Student: Which surface of the target, an OprD family outer membrane porin from Pseudomonadaceae, does this minibinder cover? Here are the sequences.

Target: SPYLLTNAQLGKFVNAGESTWVAGYAYDFAKAGLPGLKAGVTYYSGDSIDAAGNDHKEWERDFRLDYAVQSGLFKGVGFTWRSAMARGNDARDRDENRLIVNYSLPLF

Starting binder: MSEEERREFEAAAADFAAALGISLEEAEELVGQLIRMFIRPDDPNTEYGMRFALREDGSFTLDIWQRKIN

Co-folded model of the target and the binder:
């Protein structure tokens, strides 16, 4: 699943002894009459102690919007927007936006 | 946009046009609009990139990103 631990867009959350919490929500808009549209948000929060004995804290909010073309000439085309804001008490702020266009050949 | 990035853009747009059966001009405009939505090239703390993967079965992925470090 794209929302499992270590699937964050920017942060790795793998420092020695790091305690990481993940919370997320995803909605498939097919249930609201918009098939092919999905959105999700995931929050990551990690705490550890660095080599100097100081608190190391990092956190990240990831947003994802996906749309898959359902019919017509462009069936098989998908769009994904991923937006991340990564922060930490001992690191510079990082922001990233990704726009991904995929094409898959229709099965059958 | 560097010269290498321009070449990658043009190659990706050509493959995108062929895969979707649209003109190269339509593909370049679409990809260019997507890049302009997310990239601010005049900010020295911002980098951007583009990656295109075309697979043997004709499927593809176009991945455009902008990353800012403050």
């Amino acid at each position: 699943s794209p929302y499992l631990l270590t699937n964050a867009q920017l942060g790795k959350f793998v420092n020695a002894g790091e305690s990481t919490w993940v919370a997320g929500y995803a909605y498939d808009f097919a249930k609201a009459g918009l098939p092919g549209l999905k959105a999700g948000v995931t929050y990551y929060s990690g705490d550890s102690i660095d080599a100097a004995g100081n608190d190391h804290k990092e956190w990240e909010r990831d947003f994802r919007l996906d749309y898959a073309v359902q019919s017509g000439l462009f069936k098989g085309v998908g769009f994904t927007w991923r937006s991340a804001m990564a922060r930490g008490n001992d690191a510079r702020d990082r922001d990233e936006n990704r726009l991904i266009v995929n094409y898959s050949l229709p099965l059958f | 946009m560097s010269e290498e990035e321009r070449r990658e853009f043009e190659a990706a747009a050509a493959d995108f046009a062929a895969a979707l059966g649209i003109s190269l001009e339509e593909a370049e405009e679409l990809v260019g609009q997507l890049i302009r939505m997310f990239i601010r090239p005049d900010d020295p703390n911002t980098e951007y990139g583009m990656r295109f993967a075309l697979r043997e079965d004709g499927s593809f992925t176009l991945d455009i990103w902008q990353r800012k470090i403050n």

Tutor: It covers the target's last strand, roughly Asp93 to Tyr103, and nearby side chains. The binder's second strand runs antiparallel to it, joined by backbone hydrogen bonds, while binder Leu34 and Phe38 rest on target Leu99. All structures and binding effects here are computed predictions, not laboratory measurements.

Student: With the starting binder as the reference, what does Ala19Met + Leu20Val + Leu34Met do?

Tutor: It is predicted to be neutral, so the reference stays. Binder positions 19 and 20, in the first helix, have no lasting target contact before or after. In the second helix, Met34 lies against target Leu99 as leucine does, plausibly one hydrophobic side chain standing in for another.

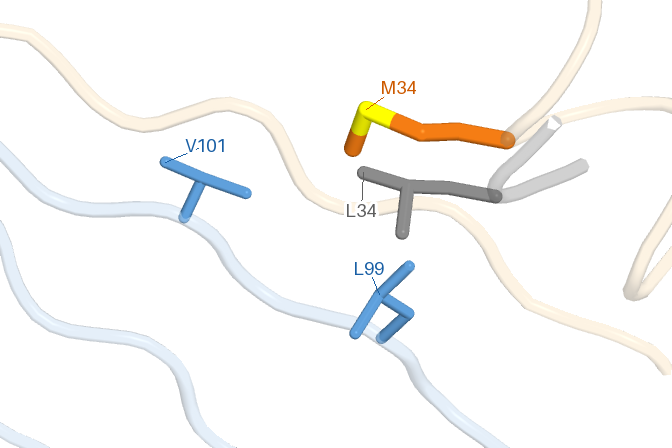
Leu34Met near target Leu99 and Val101, with the old side chain gray, the new one orange and target residues blue. In every panel, a dashed line is a polar contact in that particular model; only those that persist from model to model count as bonds in the text.

Student: What about Gln66Asn, in the binder's second strand?

Tutor: It ranks better and becomes the reference. Asn66 keeps the backbone pairing with target Asn97 and adds another hydrogen bond to it, perhaps because the shorter side chain places its amide more suitably. Binder Phe38 also gains contact with target Arg98.

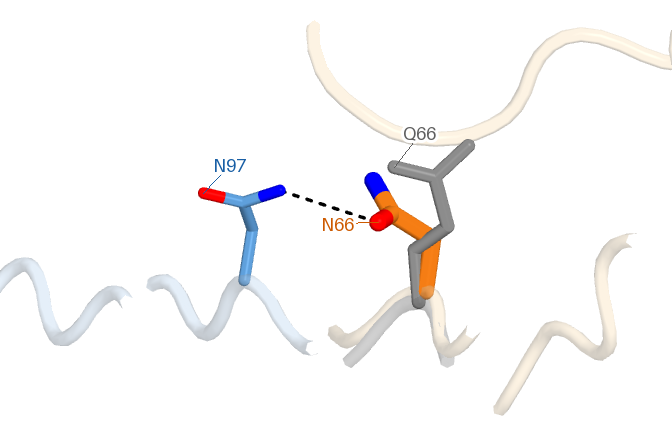
Gln66Asn beside target Asn97.

Student: And Arg51Asp + Asp63Tyr + Asn66Tyr?

Tutor: This variant is inferior by the score and is dropped. It has no reliably predicted placement, so its new contacts are unknown. In the reference, binder Arg51 of the first strand sits near the like charge of target Arg98, Asp63 forms a salt bridge with that arginine, and Asn66 bonds to target Asn97. Replacing those polar partners with bulky rings may outweigh any relief from repulsion.

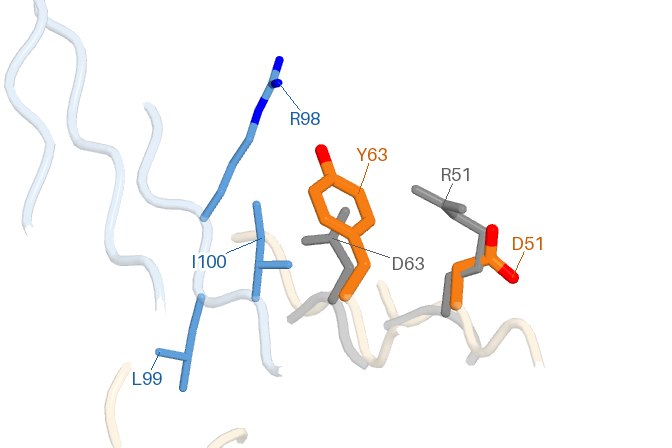
Asp63Tyr and Arg51Asp with target Arg98, Leu99 and Ile100.

Student: How does Leu20Phe + Asp63Glu fare?

Tutor: The modelled interaction gets stronger, and both edits enter the reference. Where binder Leu20 has no stable contact, the larger Phe20 reaches target Phe74, Val77 and Tyr103, a hydrophobic patch suited to an aromatic ring. Glu63 retains the salt bridge to target Arg98 and the contact with Ile100, and its longer chain also lies along Arg98. Either edit, or both, could be responsible.

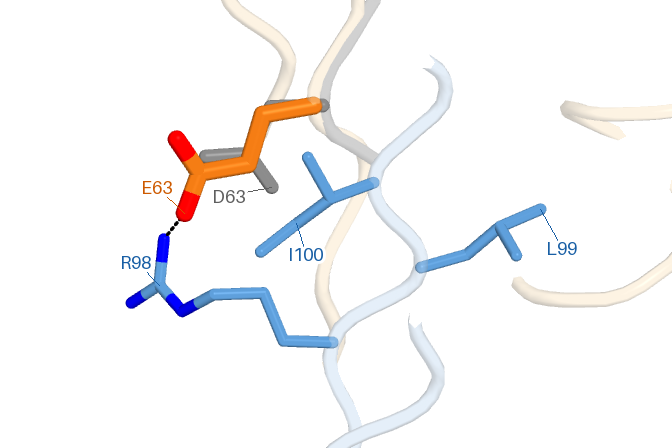
Asp63Glu with target Arg98, Leu99 and Ile100.

Student: What happens with Tyr48Ser, in the first strand?

Tutor: The ranking hardly moves, and the reference stands. Neither side chain engages the target. Elsewhere, binder Leu34 loses touch with target Leu99 and Asn66 loses its extra bond to Asn97, so those contacts may be dispensable here.

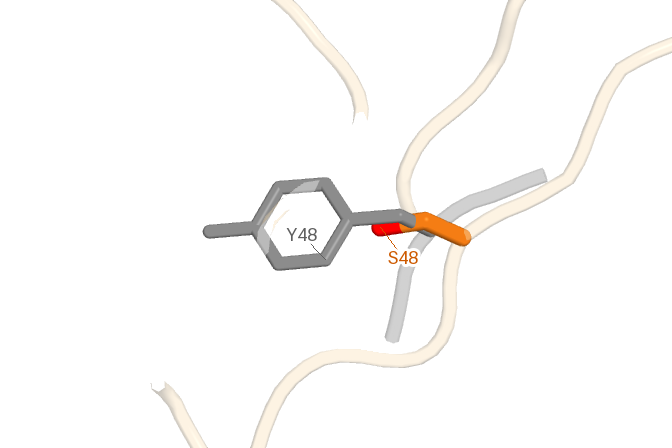
Tyr48Ser, with no target residue close enough to draw.

Student: And Arg67Leu + Ile69Thr, near the end of the second strand?

Tutor: Predicted binding is about the same, so neither is kept. Binder Leu67 still touches target Glu96, but gives up both arginine's salt bridge to it and the repulsion from target Arg98; these may offset each other. Thr69 meets target Arg92 as isoleucine does, and the extra bond from binder Asn66 again disappears.

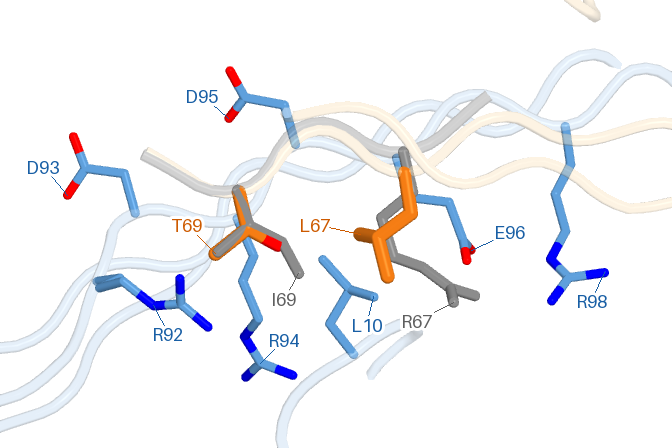
Arg67Leu and Ile69Thr with target residues including Arg92, Glu96 and Arg98.

Student: What comes of Leu62Val + Glu63Gln + Ile64Gln?

Tutor: It ranks far worse and is discarded. No dependable bound arrangement emerges. In the reference, binder Leu62 and Ile64 pair through their backbones with target Val101 and Leu99, while Glu63 bridges to Arg98. The edits shorten a hydrophobic side chain, remove the charge and make position 64 polar, any of which might unsettle the middle of the paired strand.

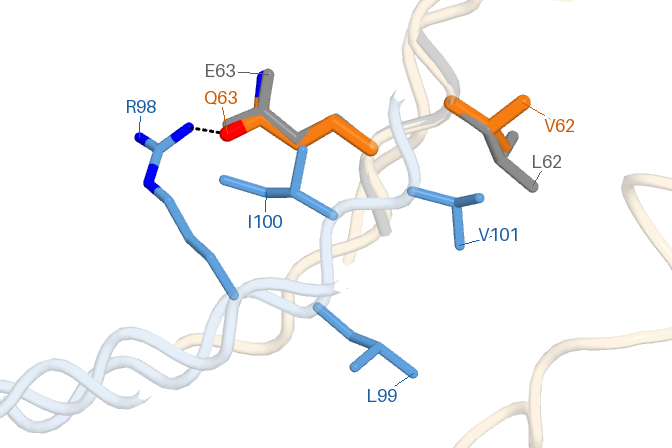
Glu63Gln and Leu62Val with target Arg98, Leu99, Ile100 and Val101.

Student: How about Phe60Met + Glu63Arg?

Tutor: This variant is predicted to bind more weakly, so the reference holds. Binder Met60 preserves phenylalanine's backbone pairing and side-chain contact with target Tyr103. Arg63 still touches target Ile100, but puts a positive charge beside Arg98 in place of the salt bridge. That reversal is the likelier cause, though losing the ring could also matter.

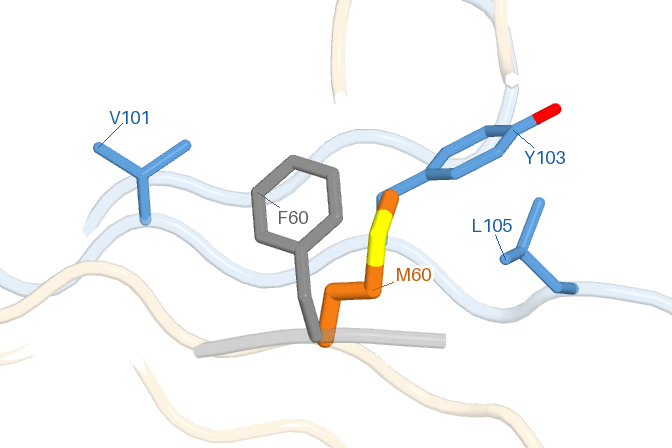
Phe60Met with target Val101, Tyr103 and Leu105.

Student: What does Asp15Ser + Leu30Ile + Glu47Pro do?

Tutor: It is far superior by the score and becomes the reference. These positions, in the binder's first helix, second helix and a loop, have no persistent target contact before or after, so the contacts don't explain the gain. Proline might stiffen the loop, or isoleucine alter internal packing, but no edit can be singled out.

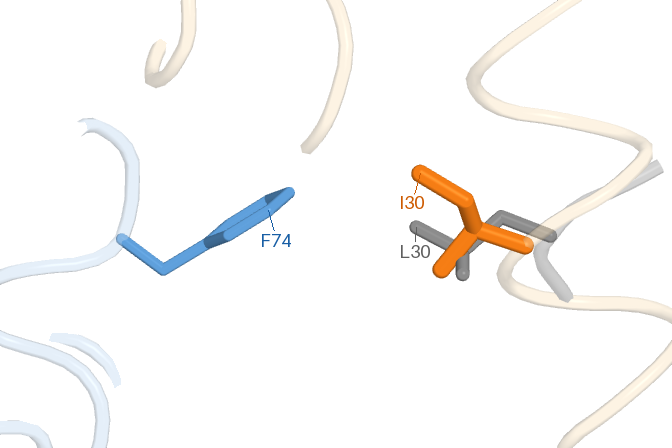
Leu30Ile with target Phe74.

Student: And Glu8Tyr + Ala11Glu + Glu56Pro?

Tutor: The modelled interaction is essentially unchanged, and the edits are left behind. Binder positions 8 and 11 in the first helix, and 56 in a loop, stay clear of the target with either set of side chains.

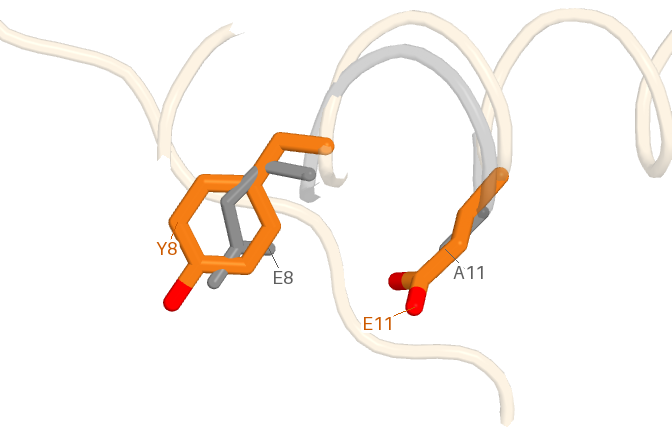
Glu8Tyr and Ala11Glu, with no target residue near enough to show.

Student: What about Glu28Lys, in the second helix?

Tutor: It ranks level with the reference, which stays. Neither residue holds a target contact, which probably explains why this charge reversal is tolerated.

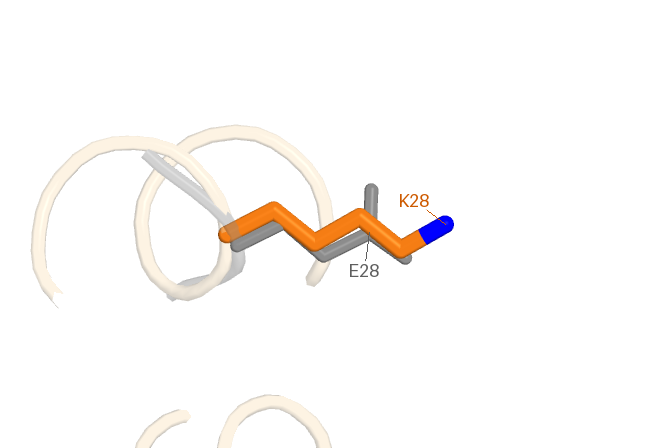
Glu28Lys, with no target residue within drawing range.

Student: And Glu5Ala + Tyr48Ser?

Tutor: The pair is predicted to be neutral and is not adopted. Binder position 5, early in the first helix, is off the interface before and after, as is position 48.

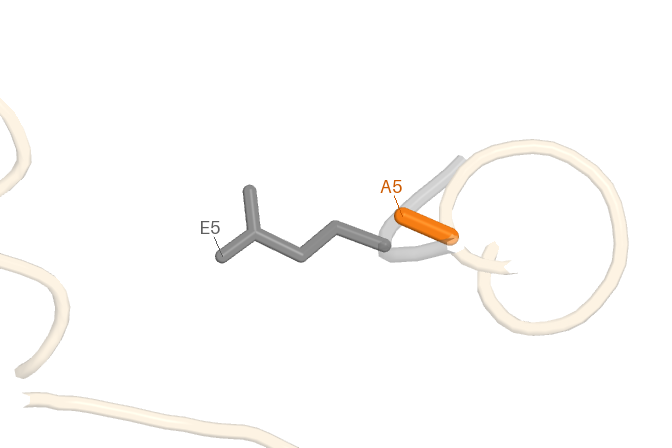
Glu5Ala, with no target residue nearby to draw.

Student: How does Phe16Tyr + Ser59Asn + Ile64Lys turn out?

Tutor: It is predicted to be strongly deleterious and is set aside. Its position on the target is too uncertain to read contacts from. In the reference, binder Phe16 in the first helix grazes target Val101, and Ser59 in the second strand brushes Tyr103, Ser104 and Leu105. Lys64 brings a charge opposite hydrophobic target Leu99. Both variants that make position 64 polar fare badly, which suggests it needs a nonpolar residue, although each carries other edits.

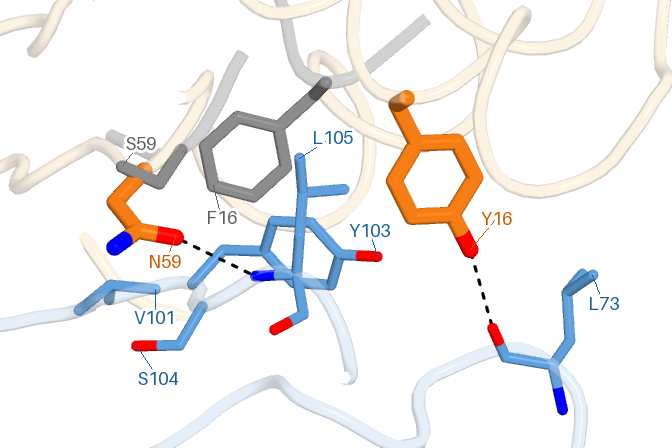
Ser59Asn and Phe16Tyr with target residues including Val101, Tyr103, Ser104 and Leu105.

Student: What about Glu56Pro alone?

Tutor: It ranks about the same, leaving the reference in place. This binder loop position has no regular target contact either way and appears to accommodate proline.

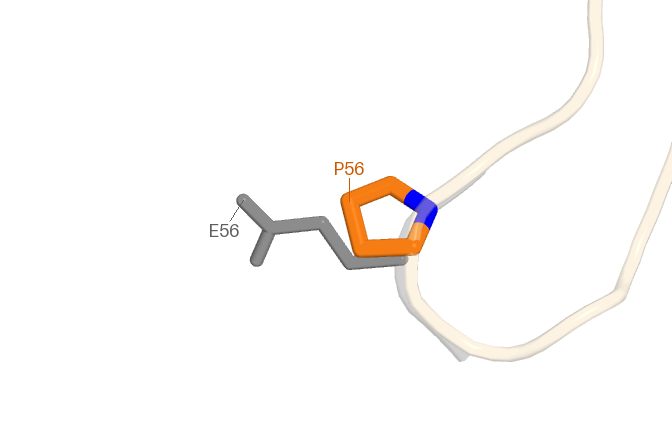
Glu56Pro, with no target residue close enough to appear.

Student: And Ala11Glu + Ala12Val?

Tutor: The modelled interaction gets much weaker, and the pair is dropped. Neither binder position engages the target before or after, so contacts offer no explanation. Ala11Glu appears in an earlier neutral variant, which casts suspicion on Val12 or the combination. Branched valine suits helices less well than alanine and might crowd the binder's interior.

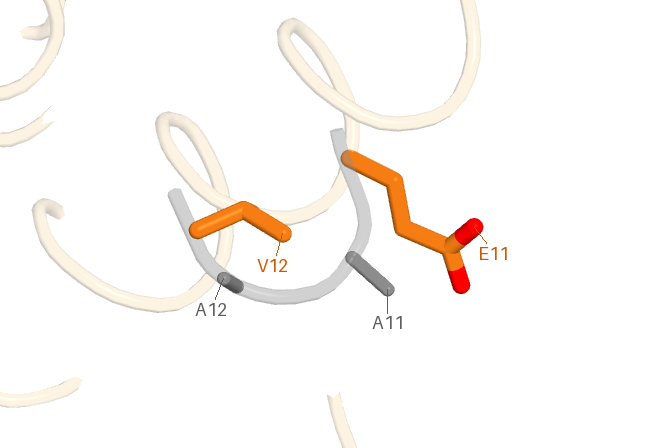
Ala11Glu and Ala12Val, with no target residue in drawing range.

Student: What does Arg40Glu + Leu62Met + Arg67Met do?

Tutor: It is neither superior nor inferior by the score, so the reference remains. Binder loop position 40 stays off the target. Met62 keeps the backbone pairing with target Val101 and adds side-chain contact. Met67 lies against target Arg94 and Glu96, losing both the Glu96 salt bridge and the repulsion from Arg98. As with leucine there, the trade may be even.

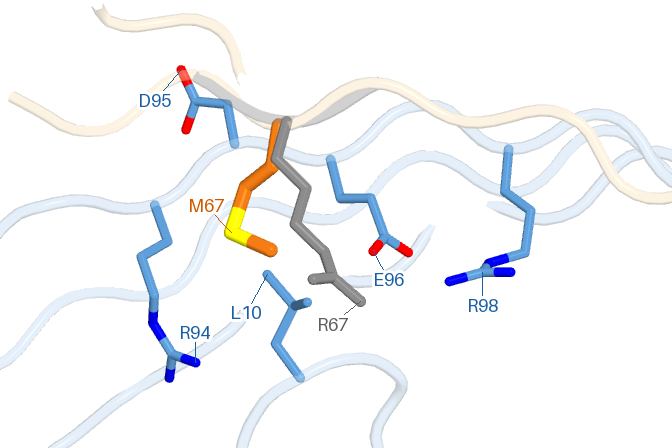
Arg67Met with target residues including Arg94, Glu96 and Arg98.

Student: Which design is best overall?

Tutor: The one carrying Asp15Ser + Leu20Phe + Leu30Ile + Glu47Pro + Asp63Glu + Gln66Asn. It ranks far better than the start, and its interface is predicted with confidence.

Final binder: MSEEERREFEAAAASFAAAFGISLEEAEEIVGQLIRMFIRPDDPNTPYGMRFALREDGSFTLEIWNRKIN

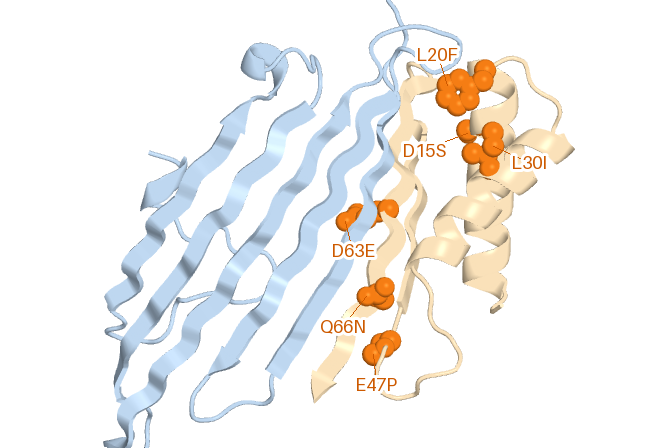
The final complex, with the target pale blue, the binder pale orange and side chains that differ from the start as orange spheres.

Student: So what does this target want from a binder?

Tutor: The predictions favor a strand whose backbone, at binder positions 60, 62, 64, 66, 68 and 70, pairs with target Tyr103, Val101, Leu99, Asn97, Asp95 and Asp93. Along it, they favor hydrophobic side chains at 60, 62 and 64, an acid at 63 facing target Arg98, and asparagine over glutamine at 66, though its extra hydrogen bond is absent from the final model. Position 67 tolerates arginine, leucine or methionine.

From the helices, the best design sets Phe20 against target Phe74, Val77 and Tyr103, and Phe38 against target Asn97, Arg98 and Leu99. It also carries Ser15, Ile30 and Pro47, which help as a group without direct contacts. The predictions argue against losing the acid at 63, a polar or charged residue at 64, and valine at 12, though each warning rests on variants with several edits.